# Binder mutations at the interface with an actinomycete polyketide cyclase

The target was a protein of the polyketide cyclase / dehydrase and lipid transport family from Actinomycetes.

Target sequence: MAHAENEVSINRPANDVYAFLADGLNNKLWRPGVKNVALASGEAGNKGAVYSQTMAGPGGRTIAGDYEITAAEPGKRLDFQVIAGPARPTGSFTLNEADGGTTVRFALDLQPKGFMKLMGSMITKTMESEVGQLGQLKSVLEAQSV

Starting minibinder sequence: ESEAEKEFRKLFKAFKKIFKKLPPEDREEALAFFAFVIMYFIANNGGKLSPELEEELEAFYDEQ

Folding the sequences together gives this model.
Amino acid sequence: MAHAENEVSINRPANDVYAFLADGLNNKLWRPGVKNVALASGEAGNKGAVYSQTMAGPGGRTIAGDYEITAAEPGKRLDFQVIAGPARPTGSFTLNEADGGTTVRFALDLQPKGFMKLMGSMITKTMESEVGQLGQLKSVLEAQSV
Amino acid sequence: ESEAEKEFRKLFKAFKKIFKKLPPEDREEALAFFAFVIMYFIANNGGKLSPELEEELEAFYDEQ
């Protein structure tokens, strides 16, 4: 089981941070490489919602990254399961509000399968890079007018 | 060439060694996975690659 996590403080209320994260259409604003994202089934931002998602790859390739929301606790927690693509981690956002700001923890867990078992450190480094994108989330949310 | 790109080239070299030993049925998924690795490297590298590394990666994918 590979694991990575990161944490940032964002100068926005937890409900604003949560609403931004829960709406998968916002992924284009902070997740690298997202070409298209759309609600495929369920209710937007709710537990059981499935978002279709594609990312741009080299050589004109498109990478699938569809995911399902597996827990949705407004202002507190948002969990997801990646259900398409070459790696299918589970992810968790945990929000804690203090002094009008929000601390966001982003954690990823992946069970390597098949050929990925041969690439353990590469997987861990990539997952660390992914949770590092919380810095971009902070920048985007703090740039929005309140 | 930055220290981050030097480290990435080591990763790319390691990936290529694994890739050439994979059975044909695993190669497309491996290419898709490594594309993910590239995307997150770029994101953590100021959103860019040196032209030399970019050309090497595109040439590799074009050969597959």

Nothing was measured experimentally; all structures and effects on binding are computational predictions.

## The central helix and its flanks

The first mutant, A30L, was expected to reduce affinity greatly. In the starting design, A30 on the binder's second helix lay against target F115, whereas the leucine version yielded no reliable complex. The likely inference is that this spot had room for a methyl group but little more. The starting design remained the running best.

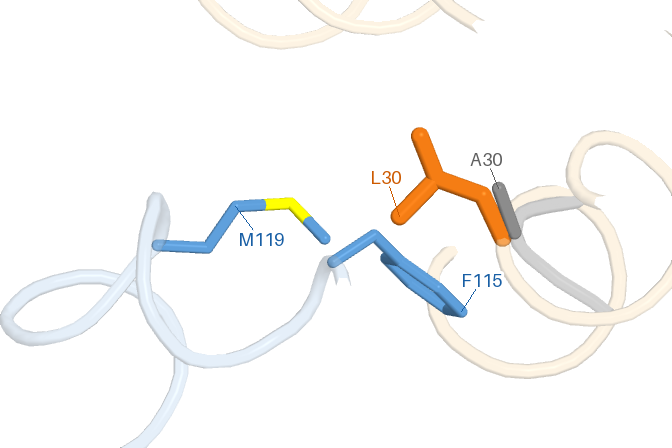
A30L near target F115 and M119, with the mutant laid onto the earlier design's pose, the old side chain in gray, the new one in orange and target residues in blue. The close-ups each come from a single predicted structure, whose polar contacts are dashed; the text goes by what most predictions agree on, which may be fewer bonds.

D26L+Y61F was expected to reduce affinity. Binder D26 had only grazed target F115, and leucine found no lasting partner there. On the third helix, F61 still rested on target P58 and R61, as the tyrosine had. Contacts shifted elsewhere, including a loss between binder M39 and target P32, but neither mutation could be singled out.

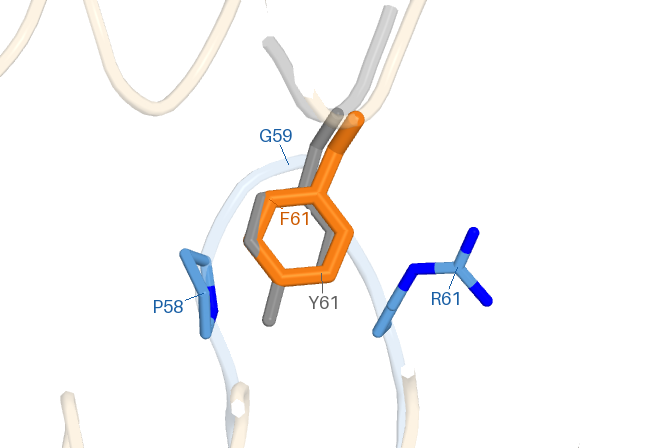
Y61F beside target P58, G59 and R61.

For F33I+E58K+Y61A, a large reduction in affinity was expected, and no dependable pose emerged. Binder F33 had occupied a hydrophobic patch formed by target P86, F115, M116, M119, M122 and I123, which the shorter isoleucine probably could not span. The other mutations reversed the charge of E58, which had hydrogen-bonded to the target's G59 backbone, and removed the ring lying on target P58 and R61.

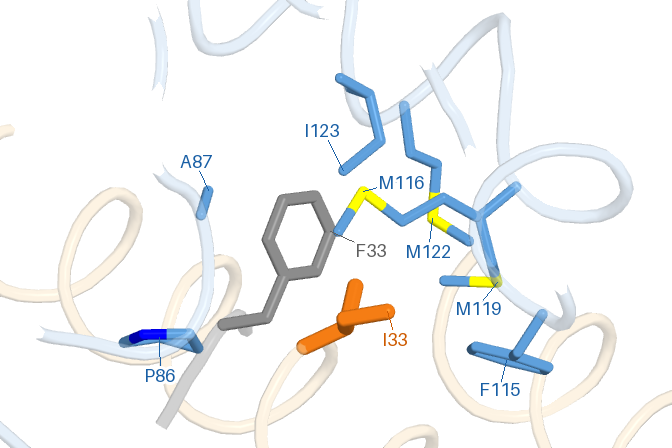
F33I among target P86, A87, F115, M116, M119, M122 and I123.

D26I+N44M was also expected to reduce affinity sharply. Isoleucine at binder position 26 stayed as marginal to target F115 as aspartate had been. At the far end of the same helix, M44 still touched target S129 but could not reproduce the asparagine's hydrogen bonds to S129 and Q133. That loss may have mattered, although the hydrogen bond from binder E58 disappeared too.

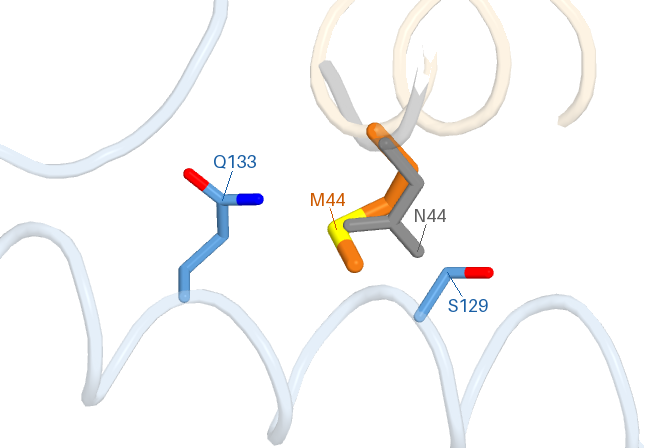
N44M next to target S129 and Q133.

The expected effect of L22M+E28I+M39L was a steep reduction in affinity. In the binder's first loop, M22 made fuller contact with target F115, and L39 kept the methionine's partners, target P32, G33 and M55. Isoleucine at position 28, however, could not form the salt bridge to target R61, and binder E58 let go of target P58 and G59. A looser hold on this edge was one possible cause.

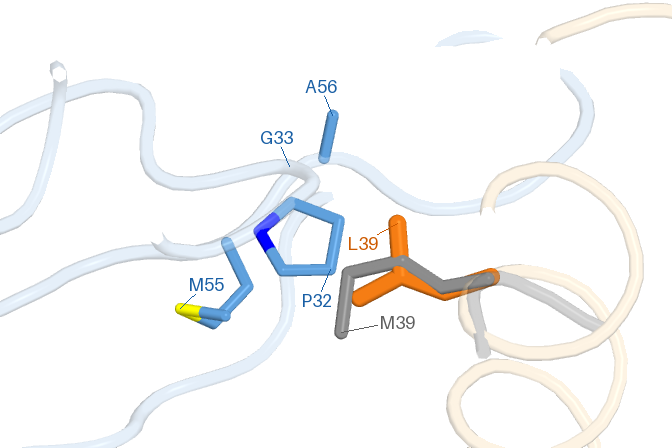
M39L with target P32, G33, M55 and A56.

L11K+E28Q+N44Q was expected to reduce affinity relative to the starting design. On the binder's first helix, K11 still leaned on target M122, though it brought a charge near a nonpolar side chain. Neutral Q28 lost the link to target R61, and the longer amide of Q44 hydrogen-bonded to target S129 but no longer to Q133. Any of these changes could have contributed.

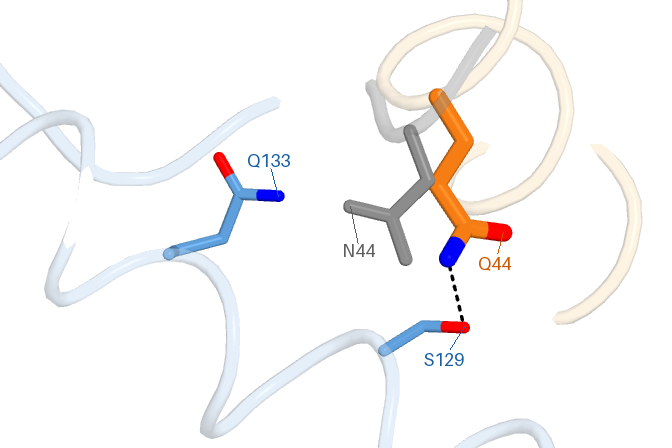
N44Q next to target S129 and Q133.

## The hydrophobic patch around target F115 and M122

E29Q+F33M+A43F was expected to reduce affinity substantially. Binder Q29 added a hydrogen bond to the target's P86 backbone, and F43 extended from target P32 to Q133. Meanwhile, M33 gained target A87 but gave up F115, M116 and M122. A flexible chain appeared to cover this patch less well than a flat ring, although the mutation was not tested alone.

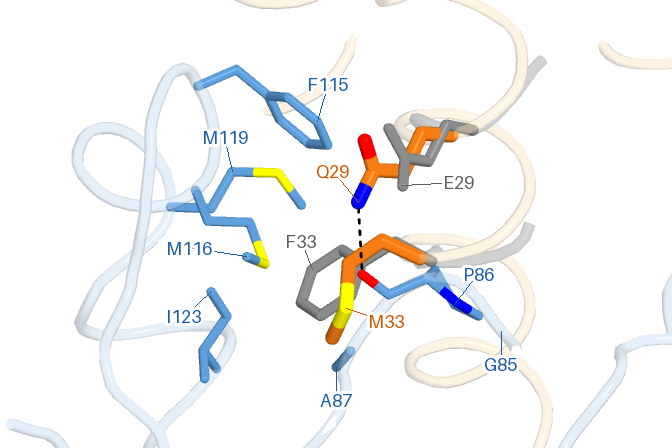
F33M and E29Q with target G85, P86, A87, F115, M116, M119 and I123.

With F33Y+F36N, affinity was expected to be greatly reduced, and the binder could not be placed with confidence. Tyrosine introduced a hydroxyl into the nonpolar surroundings of binder position 33, while asparagine replaced the ring that had covered target M55 and I63. Burying polar groups without hydrogen-bond partners is costly, which could apply to either mutation.

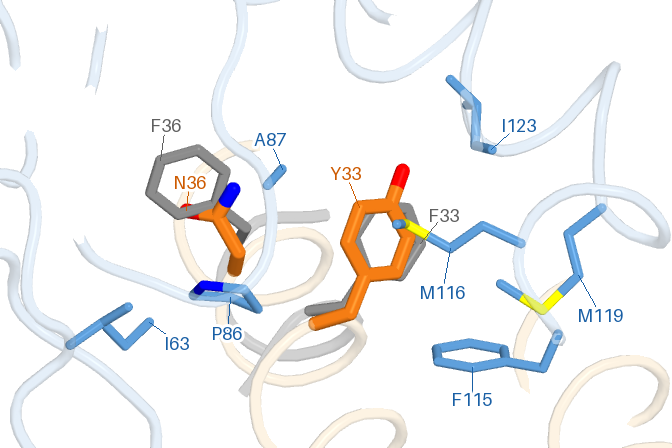
F33Y and F36N with target I63, P86, A87, F115, M116, M119 and I123.

A large reduction in affinity was likewise expected for A30K+A43V, which gave no credible pose. The two binder alanines had touched target F115 and P32, respectively. Since leucine alone at position 30 had produced the same result, crowding by the long lysine was a plausible explanation, and little could be concluded about valine.

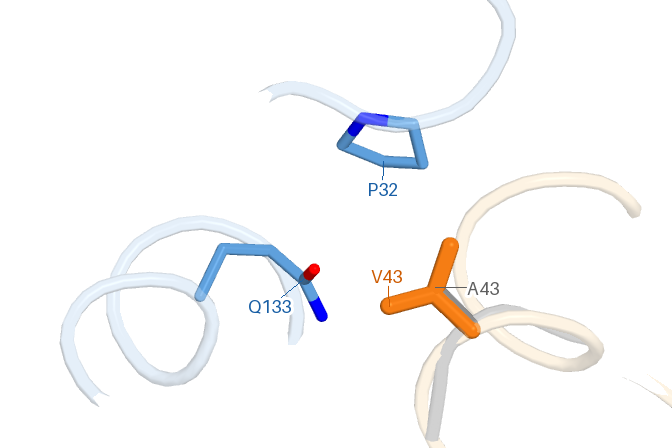
A43V near target P32 and Q133, with the mutant laid onto the earlier design's pose.

The single mutation F34L was expected to enhance affinity. Binder F34 had pressed against target M122, which the smaller leucine only brushed. The first helix gained contacts: F15 met target M122, L11 reached target K125, and E7 formed a salt bridge with that lysine. Removing bulk may have let this helix settle against the target. The salt bridge between binder E28 and target R61 was lost, suggesting that it was dispensable. This mutant became the running best.

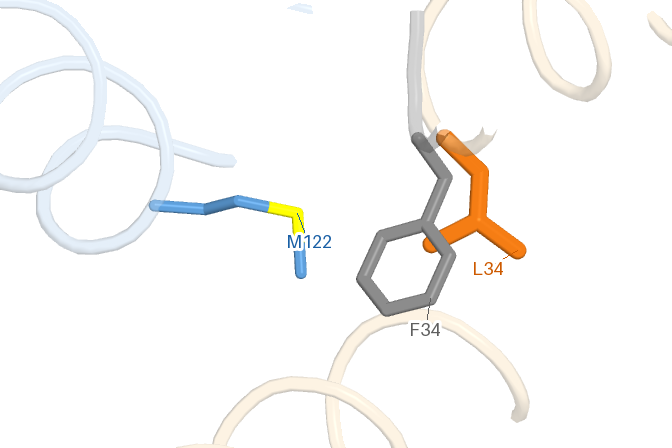
F34L beside target M122.

Added to the F34L design, V37F+I38F was expected to reduce affinity markedly. Binder F37 spread from target M122 onto M119 and I123, and F38 touched target G57 as well as P58. At the same time, binder F33 lost target M122, and binder F36 lost target M55 and I63. The new rings seemed to displace existing ones from their sites.

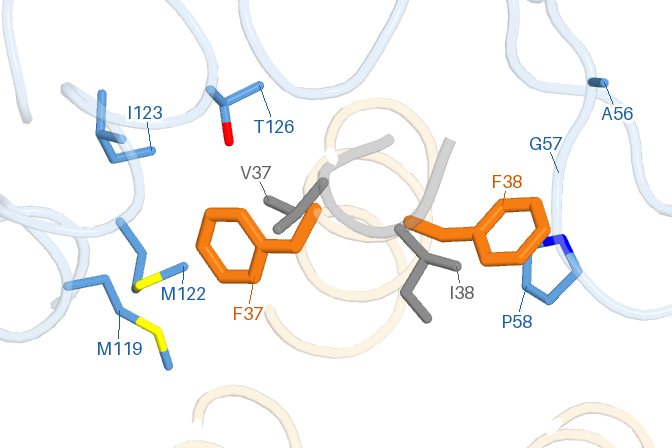
V37F and I38F with target A56, G57, P58, M119, M122, I123 and T126.

A14E+E29L+A32S was expected to enhance affinity over the F34L design. Binder E29 had touched only target F115 in that background, whereas L29 lay against both F115 and P86, a nonpolar pair well suited to leucine. S32 preserved the alanine's contact with target P86, and position 14 had no consistent partner before or after. Leucine offered the simplest explanation, but its effect was not isolated. All three mutations entered the running best.

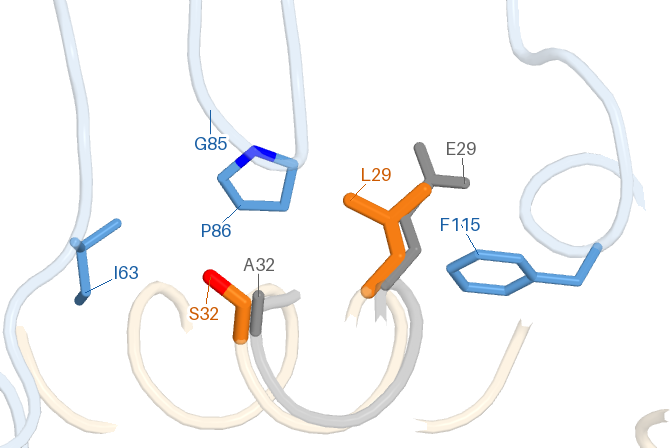
E29L and A32S with target I63, G85, P86 and F115.

## The polar end of the target helix and the P58 edge

L11H+Y40H+F41Y was expected to reduce affinity. Binder H11 hydrogen-bonded to target S121 and stayed on M122, but lost the leucine's contact with K125. H40 gained a hydrogen bond to target S129 while giving up Q133, and position 41 remained without a stable partner. Packing was also lost between binder F33 and target P86, and between binder V37 and target T126, which the new hydrogen bonds apparently did not offset.

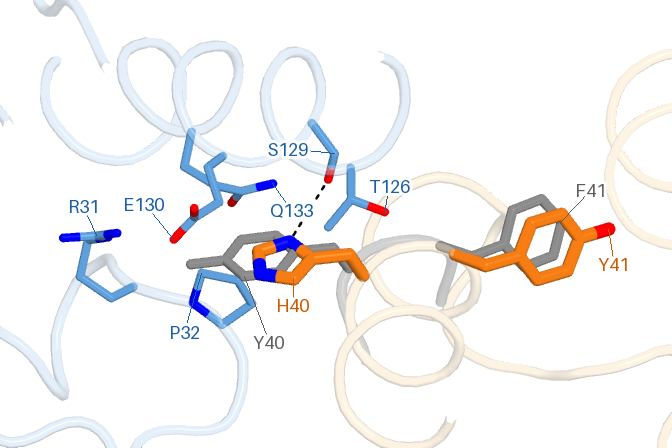
Y40H and F41Y with target R31, P32, T126, S129, E130 and Q133.

On its own, A35L was expected to reduce affinity. Binder A35 had sat against target P58 and I63, and leucine additionally reached R61. Binder E58 even gained a salt bridge to that arginine, yet V37 lost target T126 and Y40 lost target Q133. The larger side chain may have nudged the central helix out of its preferred position.

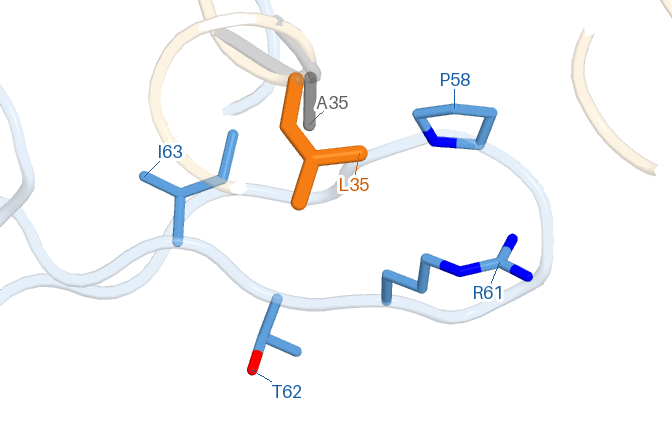
A35L with target P58, R61, T62 and I63.

Reduced affinity was also expected for A35Q+N44E+E58N. Binder Q35 touched target G57, R61 and I63 and hydrogen-bonded to the P58 backbone. E44 formed a salt bridge with target K125 and a hydrogen bond with S129, while N58 hydrogen-bonded to target R61. These gains did not explain the outcome, though it agreed with a preference for a small residue at position 35.

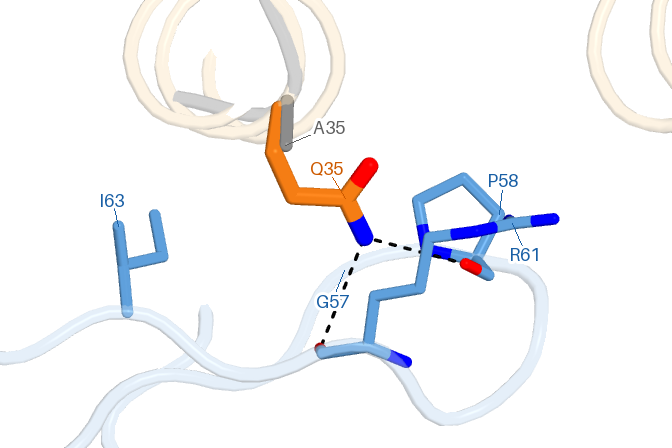
A35Q with target G57, P58, R61 and I63.

Y40H+A43I was expected to enhance affinity. Binder H40 gave up the tyrosine's contacts with target P32 and Q133, but hydrogen-bonded to both S129 and E130, as suits a ring able to donate and accept. I43 presented a larger nonpolar surface to target P32. Binder M39 also gained target A56 and I63, and binder E58 paired with target R61. Because Y40H had appeared in an unfavorable mutant too, any benefit probably depended on its companions. Both mutations were carried into the running best.

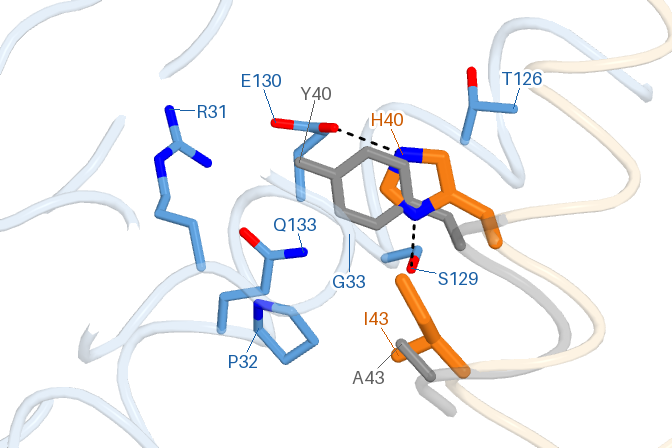
Y40H and A43I with target R31, P32, G33, T126, S129, E130 and Q133.

## The binder's first helix

Against this background, L11I+I18S was expected to reduce affinity. Binder I11 retained target M122 and K125, and S18 remained against target L118 and M119, so the contacts alone did not account for the result. Serine offers much less nonpolar surface than isoleucine, and isoleucine favors helices less than leucine does, so either mutation might have been responsible. Neither was kept.

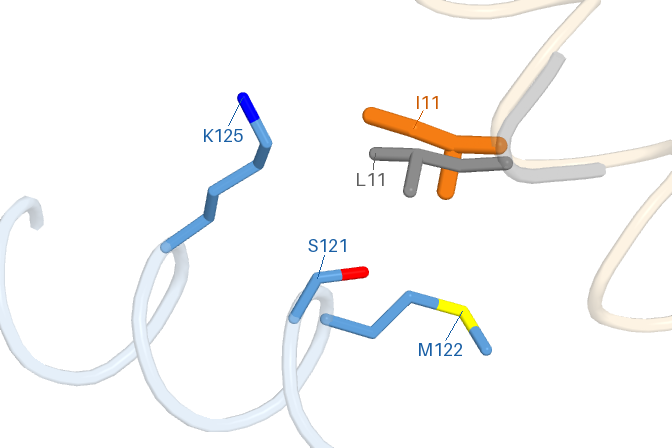
L11I with target S121, M122 and K125.

## What the target favored

The best design overall carried A14E+E29L+A32S+F34L+Y40H+A43I. It had a confidently modelled interface and was expected to bind much more strongly than the starting design.

Best design sequence: ESEAEKEFRKLFKEFKKIFKKLPPEDRELALSFLAFVIMHFIINNGGKLSPELEEELEAFYDEQ

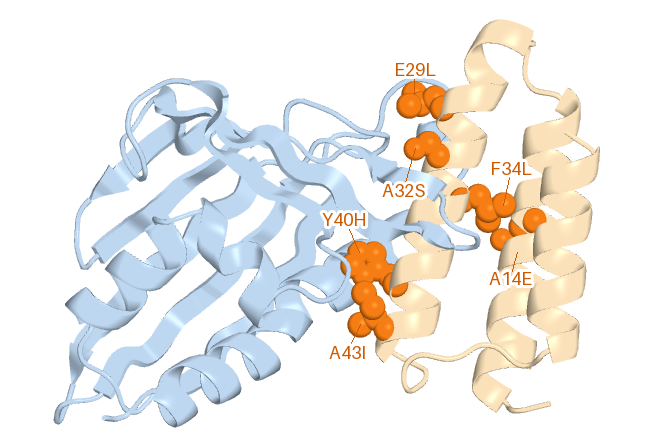
The whole final complex, with the target in pale blue, the binder in pale orange and the side chains that differ from the start as orange spheres.

The predictions favored a mostly nonpolar binder face over the target's P86 loop and the stretch from F115 to I123. Binder F33 lay at its center, supported by L29 and V37 and by L11, F15 and I18 on the first helix, while F36 and M39 covered target M55 and I63. Every mutant that replaced F33 fared much worse, although each carried other mutations.

Size mattered as much as hydrophobicity. Single mutations favored alanine over leucine at binder positions 30 and 35, and leucine over phenylalanine at 34. At the polar end, the favored arrangement placed H40 against target S129 and E130, I43 on target P32, and N44 within hydrogen-bonding reach of S129.

The predictions argued against enlarging the close-fitting alanines, adding rings at 37 and 38 together, and, less certainly, putting polar side chains at 11, 18, 33 or 36. Extra hydrogen bonds and salt bridges did not reliably enhance predicted affinity, and the favored designs were those that kept the hydrophobic core of the interface well seated.